Tuning a small helical binder against an Aromatoleum antitoxin

The target was an MbcA/ParS/Xre antitoxin family protein from Aromatoleum, possibly a single domain of it. Its binding site combined a helical surface, where hydrophobic side chains lay among polar ones, with a neighboring stretch of loop and strand.

Target sequence: MDRINCLRAGIESVALVEIAKAVGRSTLELIELLQLARYSHVGTVGRRARLTTEQSERVLAFLRLIEVVDHMVTAASDDKPFDAPRWLGDWIATPCPALGGQCPAAFTDTLEGYRVLDQLLSQMASGAYA

Starting sequence of the 92-residue minibinder: SNADDFEAYAREALKSDDIGEILQAFLKYVIAFEKQAKAEGYDEEKIQDAGTDLLFAIMDIVKEGMENGDSIEEIAALLRAEFEAFLEEIFN

Predicted starting complex, target first:
């Protein structure tokens, strides 16, 4: 899916169902973990509705984290395929010492929070080479 | 009954004039119900599929009801019917 076109058109709510399945979470759990229900003043998340631009940006930021994880593991191993979506789905709800014991999901309420998570995952990948 | 409890919760949640607050309240309720049903040994895939359908129905009903100016009673009745369908799907 073209990222720029997704932001301009808005991501369809049904895409959340596919993403949730990929990360091993229920759709409701994904909406909670990405804090999507709080960003619409009058917005709806119906089966055929589109997410707001803000909601879409958060979903795309989450998908970028999956790409980071996939790249991290692929660069460290050329063996069997790694299920990066499933790993991230577990990691995002797991208390993390590098985050002061907070779950990564506590950082999904802002794009700055996603930048912190991106940096953390990238540092973890770099640490494999040190 | 589970449907009675849900309708009472729905009537209270619908008193808010912030649709995001309303939807968050329903999200928390259904997540808690799903976790309990999974803990009691009901089929996880059925729970996930039915819960997804319920969430989308709630969002559509609340949005349409608020846009049309429907009463809390009218909206809550539609929501109760959807919750009853959700219960039938997961408890069979």
């Amino acid at each position: 899916m073209d990222r720029i076109n997704c932001l301009r058109a808005g991501i369809e709510s049904v895409a959340l169902v596919e993403i949730a399945k990929a990360v091993g979470r229920s759709t409701l759990e994904l909406i909670e973990l990405l804090q999507l229900a709080r960003y619409s003043h009058v917005g709806t998340v119906g089966r055929r509705a589109r997410l707001t631009t803000e909601q879409s940006e958060r979903v795309l930021a989450f998908l970028r984290l999956i790409e980071v994880v996939d790249h991290m593991v692929t660069a460290a191993s050329d063996d069997k395929p790694f299920d990066a979506p499933r790993w991230l789905g577990d990691w995002i709800a797991t208390p993390c010492p590098a985050l002061g014991g907070q779950c990564p999901a506590a950082f999904t309420d802002t794009l700055e929070g996603y930048r912190v998570l991106d940096q953390l995952l990238s540092q973890m990948a770099s640490g494999a080479y040190a | 009954s589970n449907a009675d409890d849900f309708e009472a919760y729905a009537r209270e949640a619908l008193k808010s004039d912030d649709i995001g607050e309303i939807l968050q309240a329903f999200l928390k309720y259904v997540i808690a119900f799903e976790k309990q049903a999974k803990a009691e040994g009901y089929d996880e895939e059925k729970i996930q599929d039915a819960g997804t359908d319920l969430l989308f129905a709630i969002m559509d009903i609340v949005k349409e009801g608020m846009e049309n100016g429907d009463s809390i009673e009218e909206i809550a009745a539609l929501l109760r019917a959807e919750f009853e369908a959700f219960l039938e799907e997961i408890f069979n």

In the starting model, binder residues L27, V30 and I31 on helix 2 gathered around target L28. Along binder helix 3, Q48 met target S26, T52 hydrogen-bonded to target T27, and L55 also reached target L28, while F56 and M59 lay against the region around target G46. Every structure and every effect on binding described here came from computation, not experiment. Each candidate carried one mutation and was compared with the best design up to that point, called the reference.

The first candidate changed D to S at position 60, on helix 3, which was predicted to impair binding. The aspartate had only grazed target G46 and R47, yet with serine the complex could not be modelled reliably. A negative charge near that arginine may have mattered more than the light contact suggested. The starting design remained the reference.

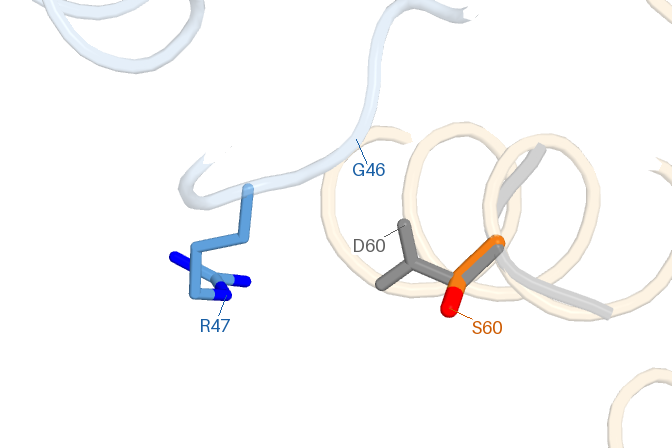
D to S at position 60, overlaid on the reference pose near target G46 and R47, with the old side chain in gray, the new one in orange and target residues in blue. Here and below, any dashes link polar atoms that lie close in one sampled model; some don't hold up in repeat predictions, and the text doesn't count them.

Carrying D to N at position 60, the binder formed a weaker predicted interaction than the reference. Asparagine keeps roughly the shape of aspartate but drops its charge, and it too left the binder without a dependable placement. This pointed toward the carboxylate as the useful feature, and D60 stayed.

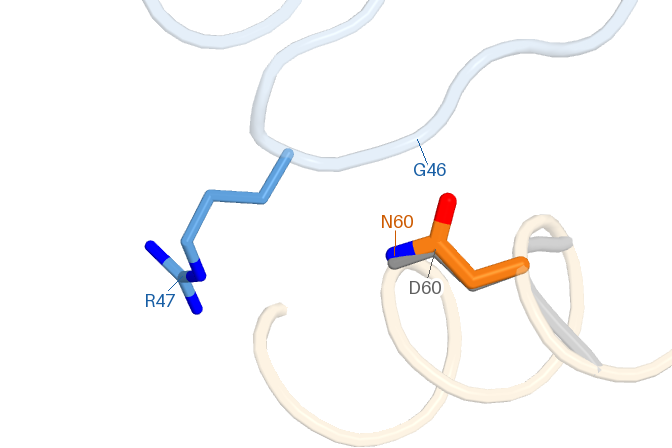
D to N at position 60, overlaid on the reference pose beside target G46 and R47.

Taken alone, E to L at position 34, on helix 2, was expected to make the binder hold less tightly. The glutamate had sat at the fringe of target S26 and L28, and the leucine variant gave no trustworthy arrangement to inspect. This edge of the interface may prefer a polar side chain. The mutation was dropped.

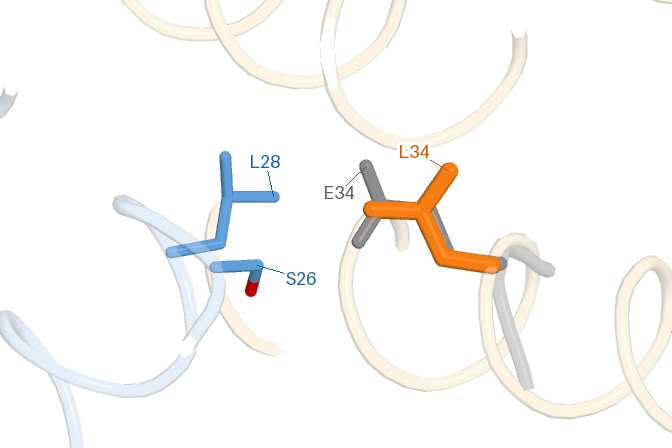
E to L at position 34, superimposed on the reference pose with target S26 and L28.

Next came K to L at position 63, on helix 3, and predicted affinity worsened. The lysine had no consistent partner on the target, and the variant could not be placed with confidence, so the contacts did not explain the loss. K63 was retained.

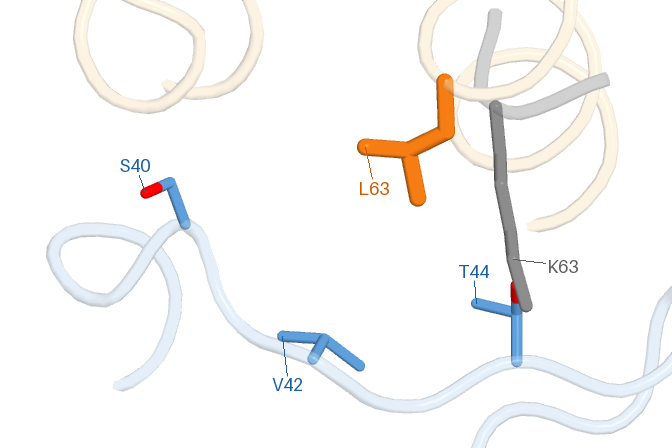
K to L at position 63, with target S40, V42 and T44.

Introducing G to A at position 20, on helix 2, had essentially no effect on predicted binding. The glycine had skimmed target A37 and S40, whereas the alanine rested against target R38 and the binder shifted. Binder L55 gained target I31, but binder T52 and M59 lost their packing against target T27 and V45, respectively. Gains and losses apparently cancelled, and the reference kept its glycine.

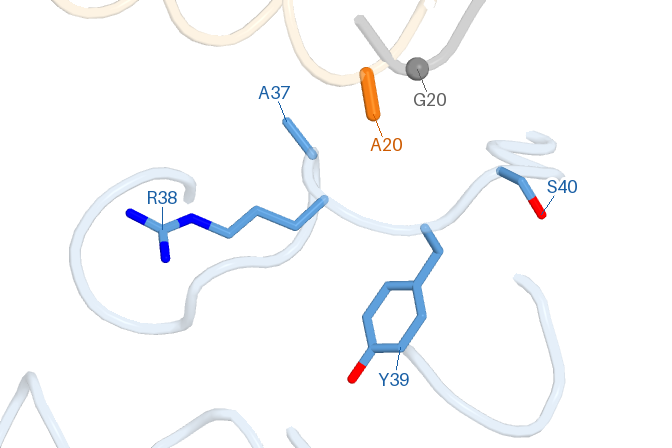
G to A at position 20, alongside target A37, R38, Y39 and S40.

With L to E at position 55, on helix 3, the modelled interaction was weaker than that of the reference. The leucine had been part of the hydrophobic group around target L28, and glutamate produced no reliable complex. Burying a charge there would probably cost its favorable contact with water and offer little in return. The candidate was set aside.

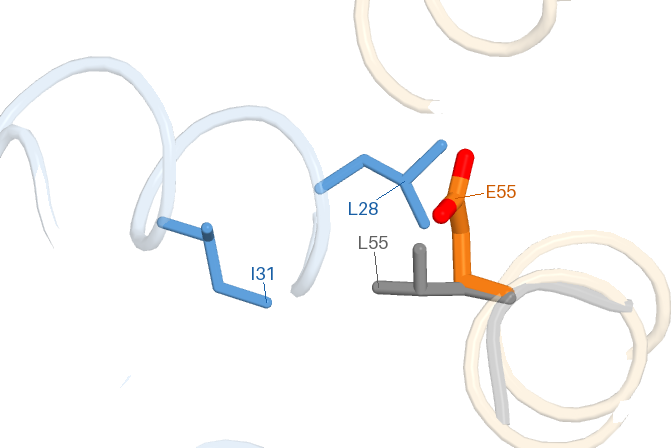
L to E at position 55, overlaid on the reference pose near target L28 and I31.

On its own, Q to N at position 48, on helix 3, was predicted to tighten binding. Both residues lay against target S26, so the contacts gave no clear reason. Asparagine offers the same amide on a shorter, less flexible side chain, which may have fitted more easily beside the small serine. This candidate became the reference.

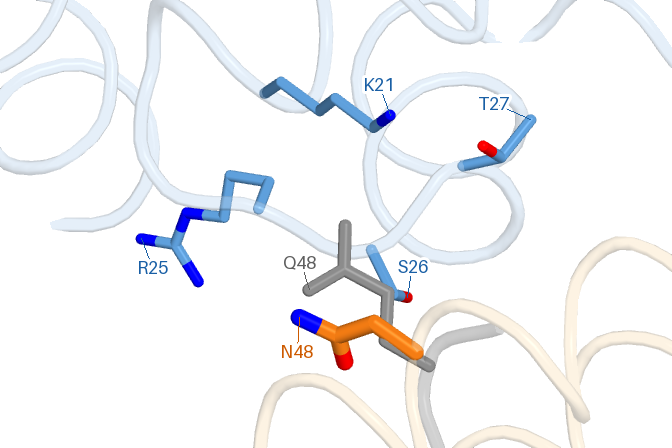
Q to N at position 48, with target K21, R25, S26 and T27.

The following candidate added F to Y at position 56, on helix 3, and computed affinity fell sharply. The phenylalanine had nestled against target V17, G46 and R47, while the tyrosine variant had no convincing bound arrangement. Tyrosine differs only by a hydroxyl, which suggested that this spot had little room or no partner for a polar group. F56 stayed.

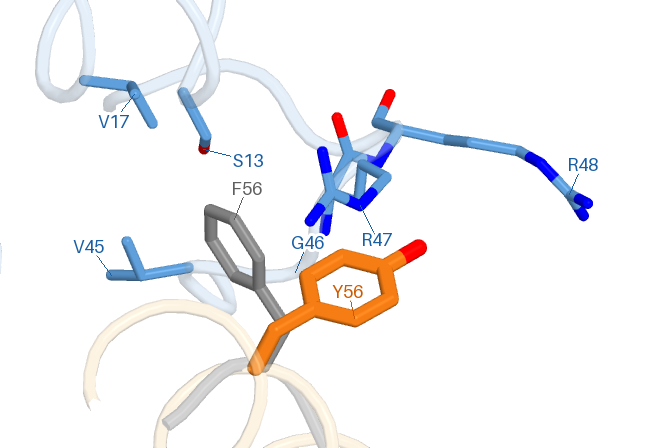
F to Y at position 56, laid over the reference pose among target S13, V17, G46 and R47.

When introduced into the reference, L to Y at position 55 improved predicted binding. The leucine had contacted target T27 and L28, and the tyrosine instead covered target L28 and I31. There were costs: binder E34 and T52 lost their hydrogen bonds to target S26 and T27, and binder F56 lost target V17. A broad ring over hydrophobic side chains seemed to outweigh these, consistent with the poor showing of glutamate here. The new reference carried N48 and Y55.

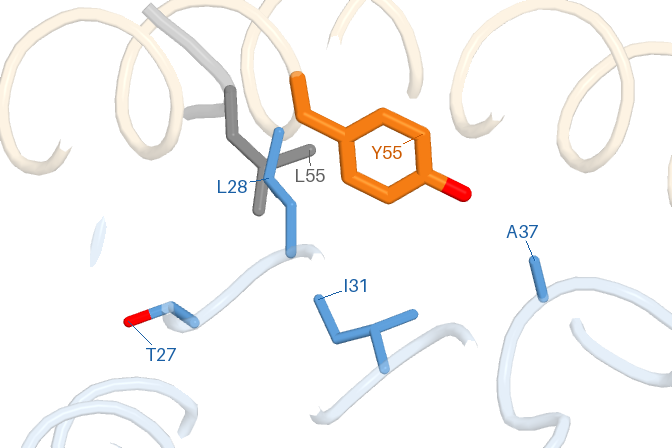
L to Y at position 55, with target T27, L28, I31 and A37.

Carrying L to A at position 23, on helix 2, the binder roughly matched the reference in predicted strength. The leucine had only brushed target A37 and S40, and alanine kept a faint contact with A37, while binder F56 lost target R47. The bulk of the leucine apparently contributed little, but the mutation was not carried forward.

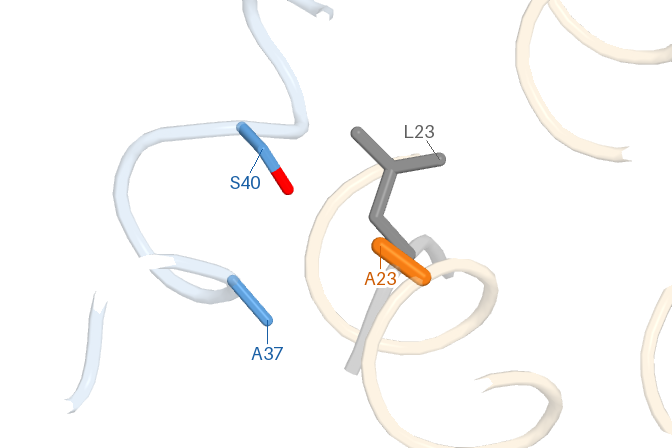
L to A at position 23, beside target A37 and S40.

By itself, F to K at position 56 was expected to loosen binding greatly. In the current reference the ring lay against target S13, G46 and R47, and with lysine the binder's position became uncertain. Lysine removes the flat hydrophobic face and could bring a positive charge near the arginine. Together with the tyrosine result, this suggested a need for a nonpolar side chain, and F56 was kept.

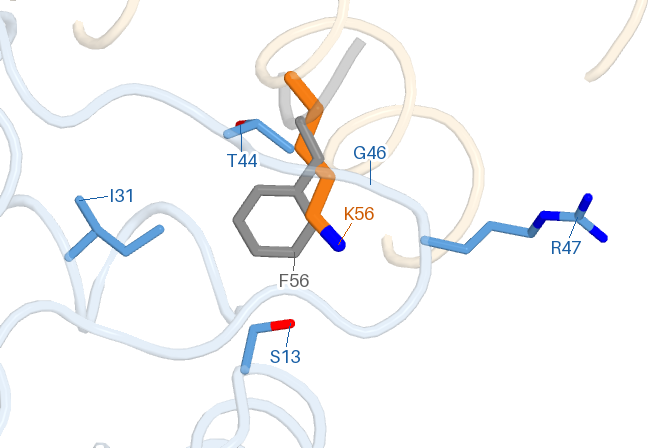
F to K at position 56, with target S13, I31, T44, G46 and R47.

Then came Q to V at position 24, on helix 2, and predicted affinity declined. The glutamine had reached target R38, whereas the shorter, branched valine met target A37. Farther away, binder F56 lost target G46 and R47, so the cost may have spread beyond the mutated site. The reference was unchanged.

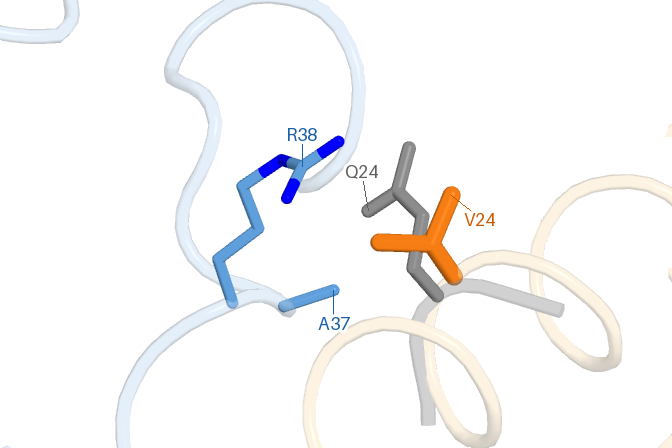
Q to V at position 24, near target A37 and R38.

Introducing D to L at position 60 impaired predicted binding. By now the aspartate lay against target V45 and hydrogen-bonded to the backbone of target G46. A leucine side chain cannot make that bond, and it found no lasting contact. Binder L23 gained target S40, but binder F56 lost target G46 and R47. As with serine and asparagine, losing the carboxylate, a strong hydrogen-bond acceptor, was a plausible cause. D60 again stayed.

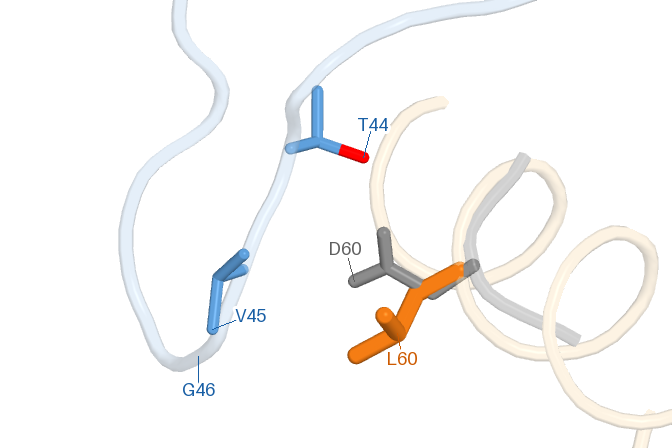
D to L at position 60, with target T44, V45 and G46.

With E to H at position 34, the computed interaction was far weaker than that of the reference. Glutamate had made glancing contact with target S26 and L28, and histidine did so only with S26. A rigid ring may have suited this edge poorly, but so small a change in contacts did not account for so large a drop. The mutation was discarded.

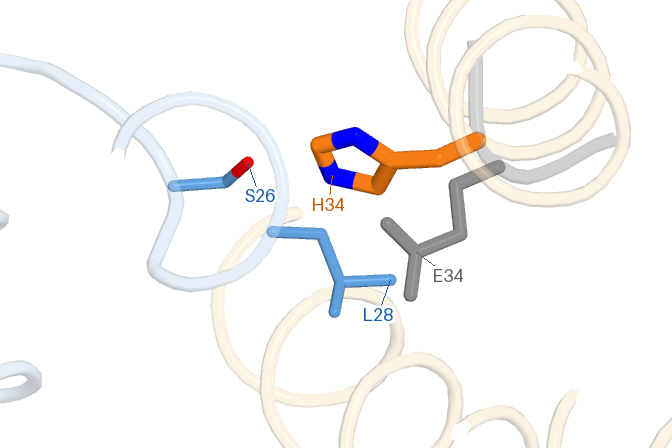
E to H at position 34, beside target S26 and L28.

Taken alone, E to Q at position 34 was predicted to leave binding about as tight as before. Glutamine preserved the light contacts with target S26 and L28, although binder Q24 lost target R38 and binder F56 lost target G46. Set beside leucine and histidine, it suggested that a long, flexible polar side chain mattered more here than charge. The reference kept E34.

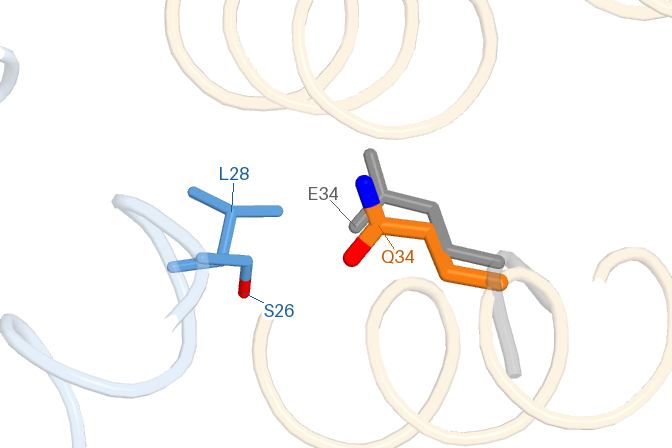
E to Q at position 34, with target S26 and L28.

Another candidate changed L to N at position 23, and predicted affinity rose greatly. Where leucine had hardly engaged, asparagine sat against target A37 and hydrogen-bonded to its backbone and to target S40. Binder L27 also gained target A37, and binder F56 exchanged target G46 and R47 for H41 and A49. The amide probably satisfied polar groups that neither leucine nor alanine could, and the rearrangement may have helped too. This became the reference.

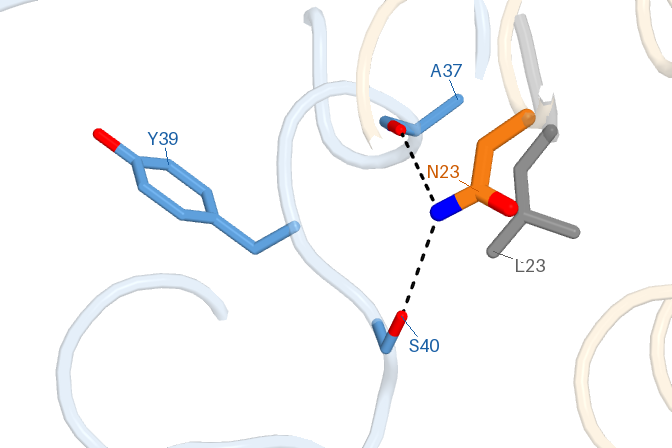
L to N at position 23, alongside target A37, Y39 and S40.

When introduced into that binder, N to F at position 23 severely impaired predicted binding. The hydrogen bonds disappeared, leaving the ring in only marginal contact with target A37. Binder Q24 and L27 also lost that alanine, and binder Y55 lost target I31. Hydrophobic bulk seemed to be no substitute for a well-placed amide, so N23 stayed.

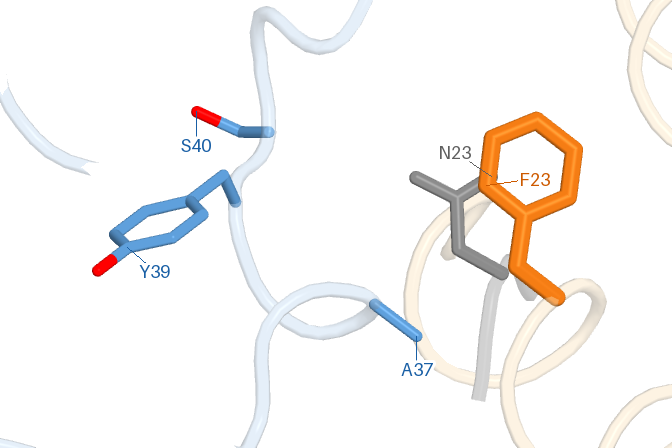
N to F at position 23, alongside target A37, Y39 and S40.

The best design overall combined L to N at position 23, Q to N at position 48 and L to Y at position 55. Its predicted binding was far better than that of the start, and its interface was modelled with confidence.

Final sequence: SNADDFEAYAREALKSDDIGEINQAFLKYVIAFEKQAKAEGYDEEKINDAGTDLYFAIMDIVKEGMENGDSIEEIAALLRAEFEAFLEEIFN

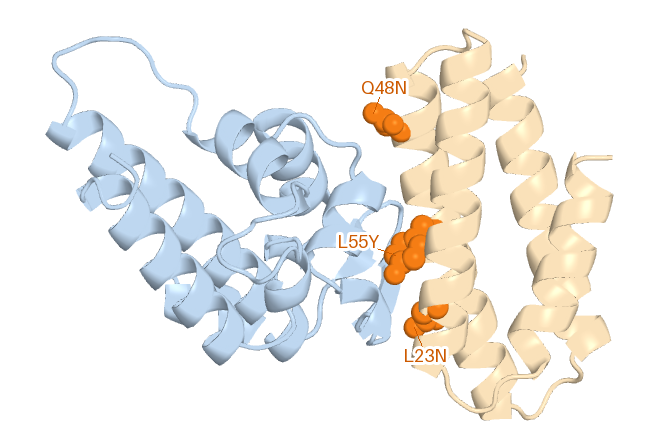
The whole final complex, with the target in pale blue, the binder in pale orange and the side chains that differ from the start as orange spheres.

Against this target, the predictions favored a hydrophobic center with specific polar contacts around it. Binder L27, V30, I31 and Y55 surrounded target L28, with L27 and Y55 also covering target I31. Tyrosine was the best residue tried at position 55. Position 56 favored the nonpolar ring of phenylalanine, which ended up against target S13, I31, H41 and A49.

Around that center, the models preferred a short amide at position 23 to bond with the target's A37 backbone and S40, another at position 48 beside target S26, and glutamine at position 24 to reach target R38. Position 60 favored aspartate, which in the final complex hydrogen-bonded to target H41 and T44. Binder T52 met target T27, binder M59 met target H41, and binder D53 formed a salt bridge with target R47, though these positions, like 27, 30 and 31, were never varied.

The predictions argued against a negative charge at position 55, a hydroxyl or positive charge at 56, a bulky ring at 23 and valine at 24. They also favored caution at positions that looked idle: position 34 accepted glutamate or glutamine but not leucine or histidine, and position 63 preferred lysine to leucine even without a steady partner on the target.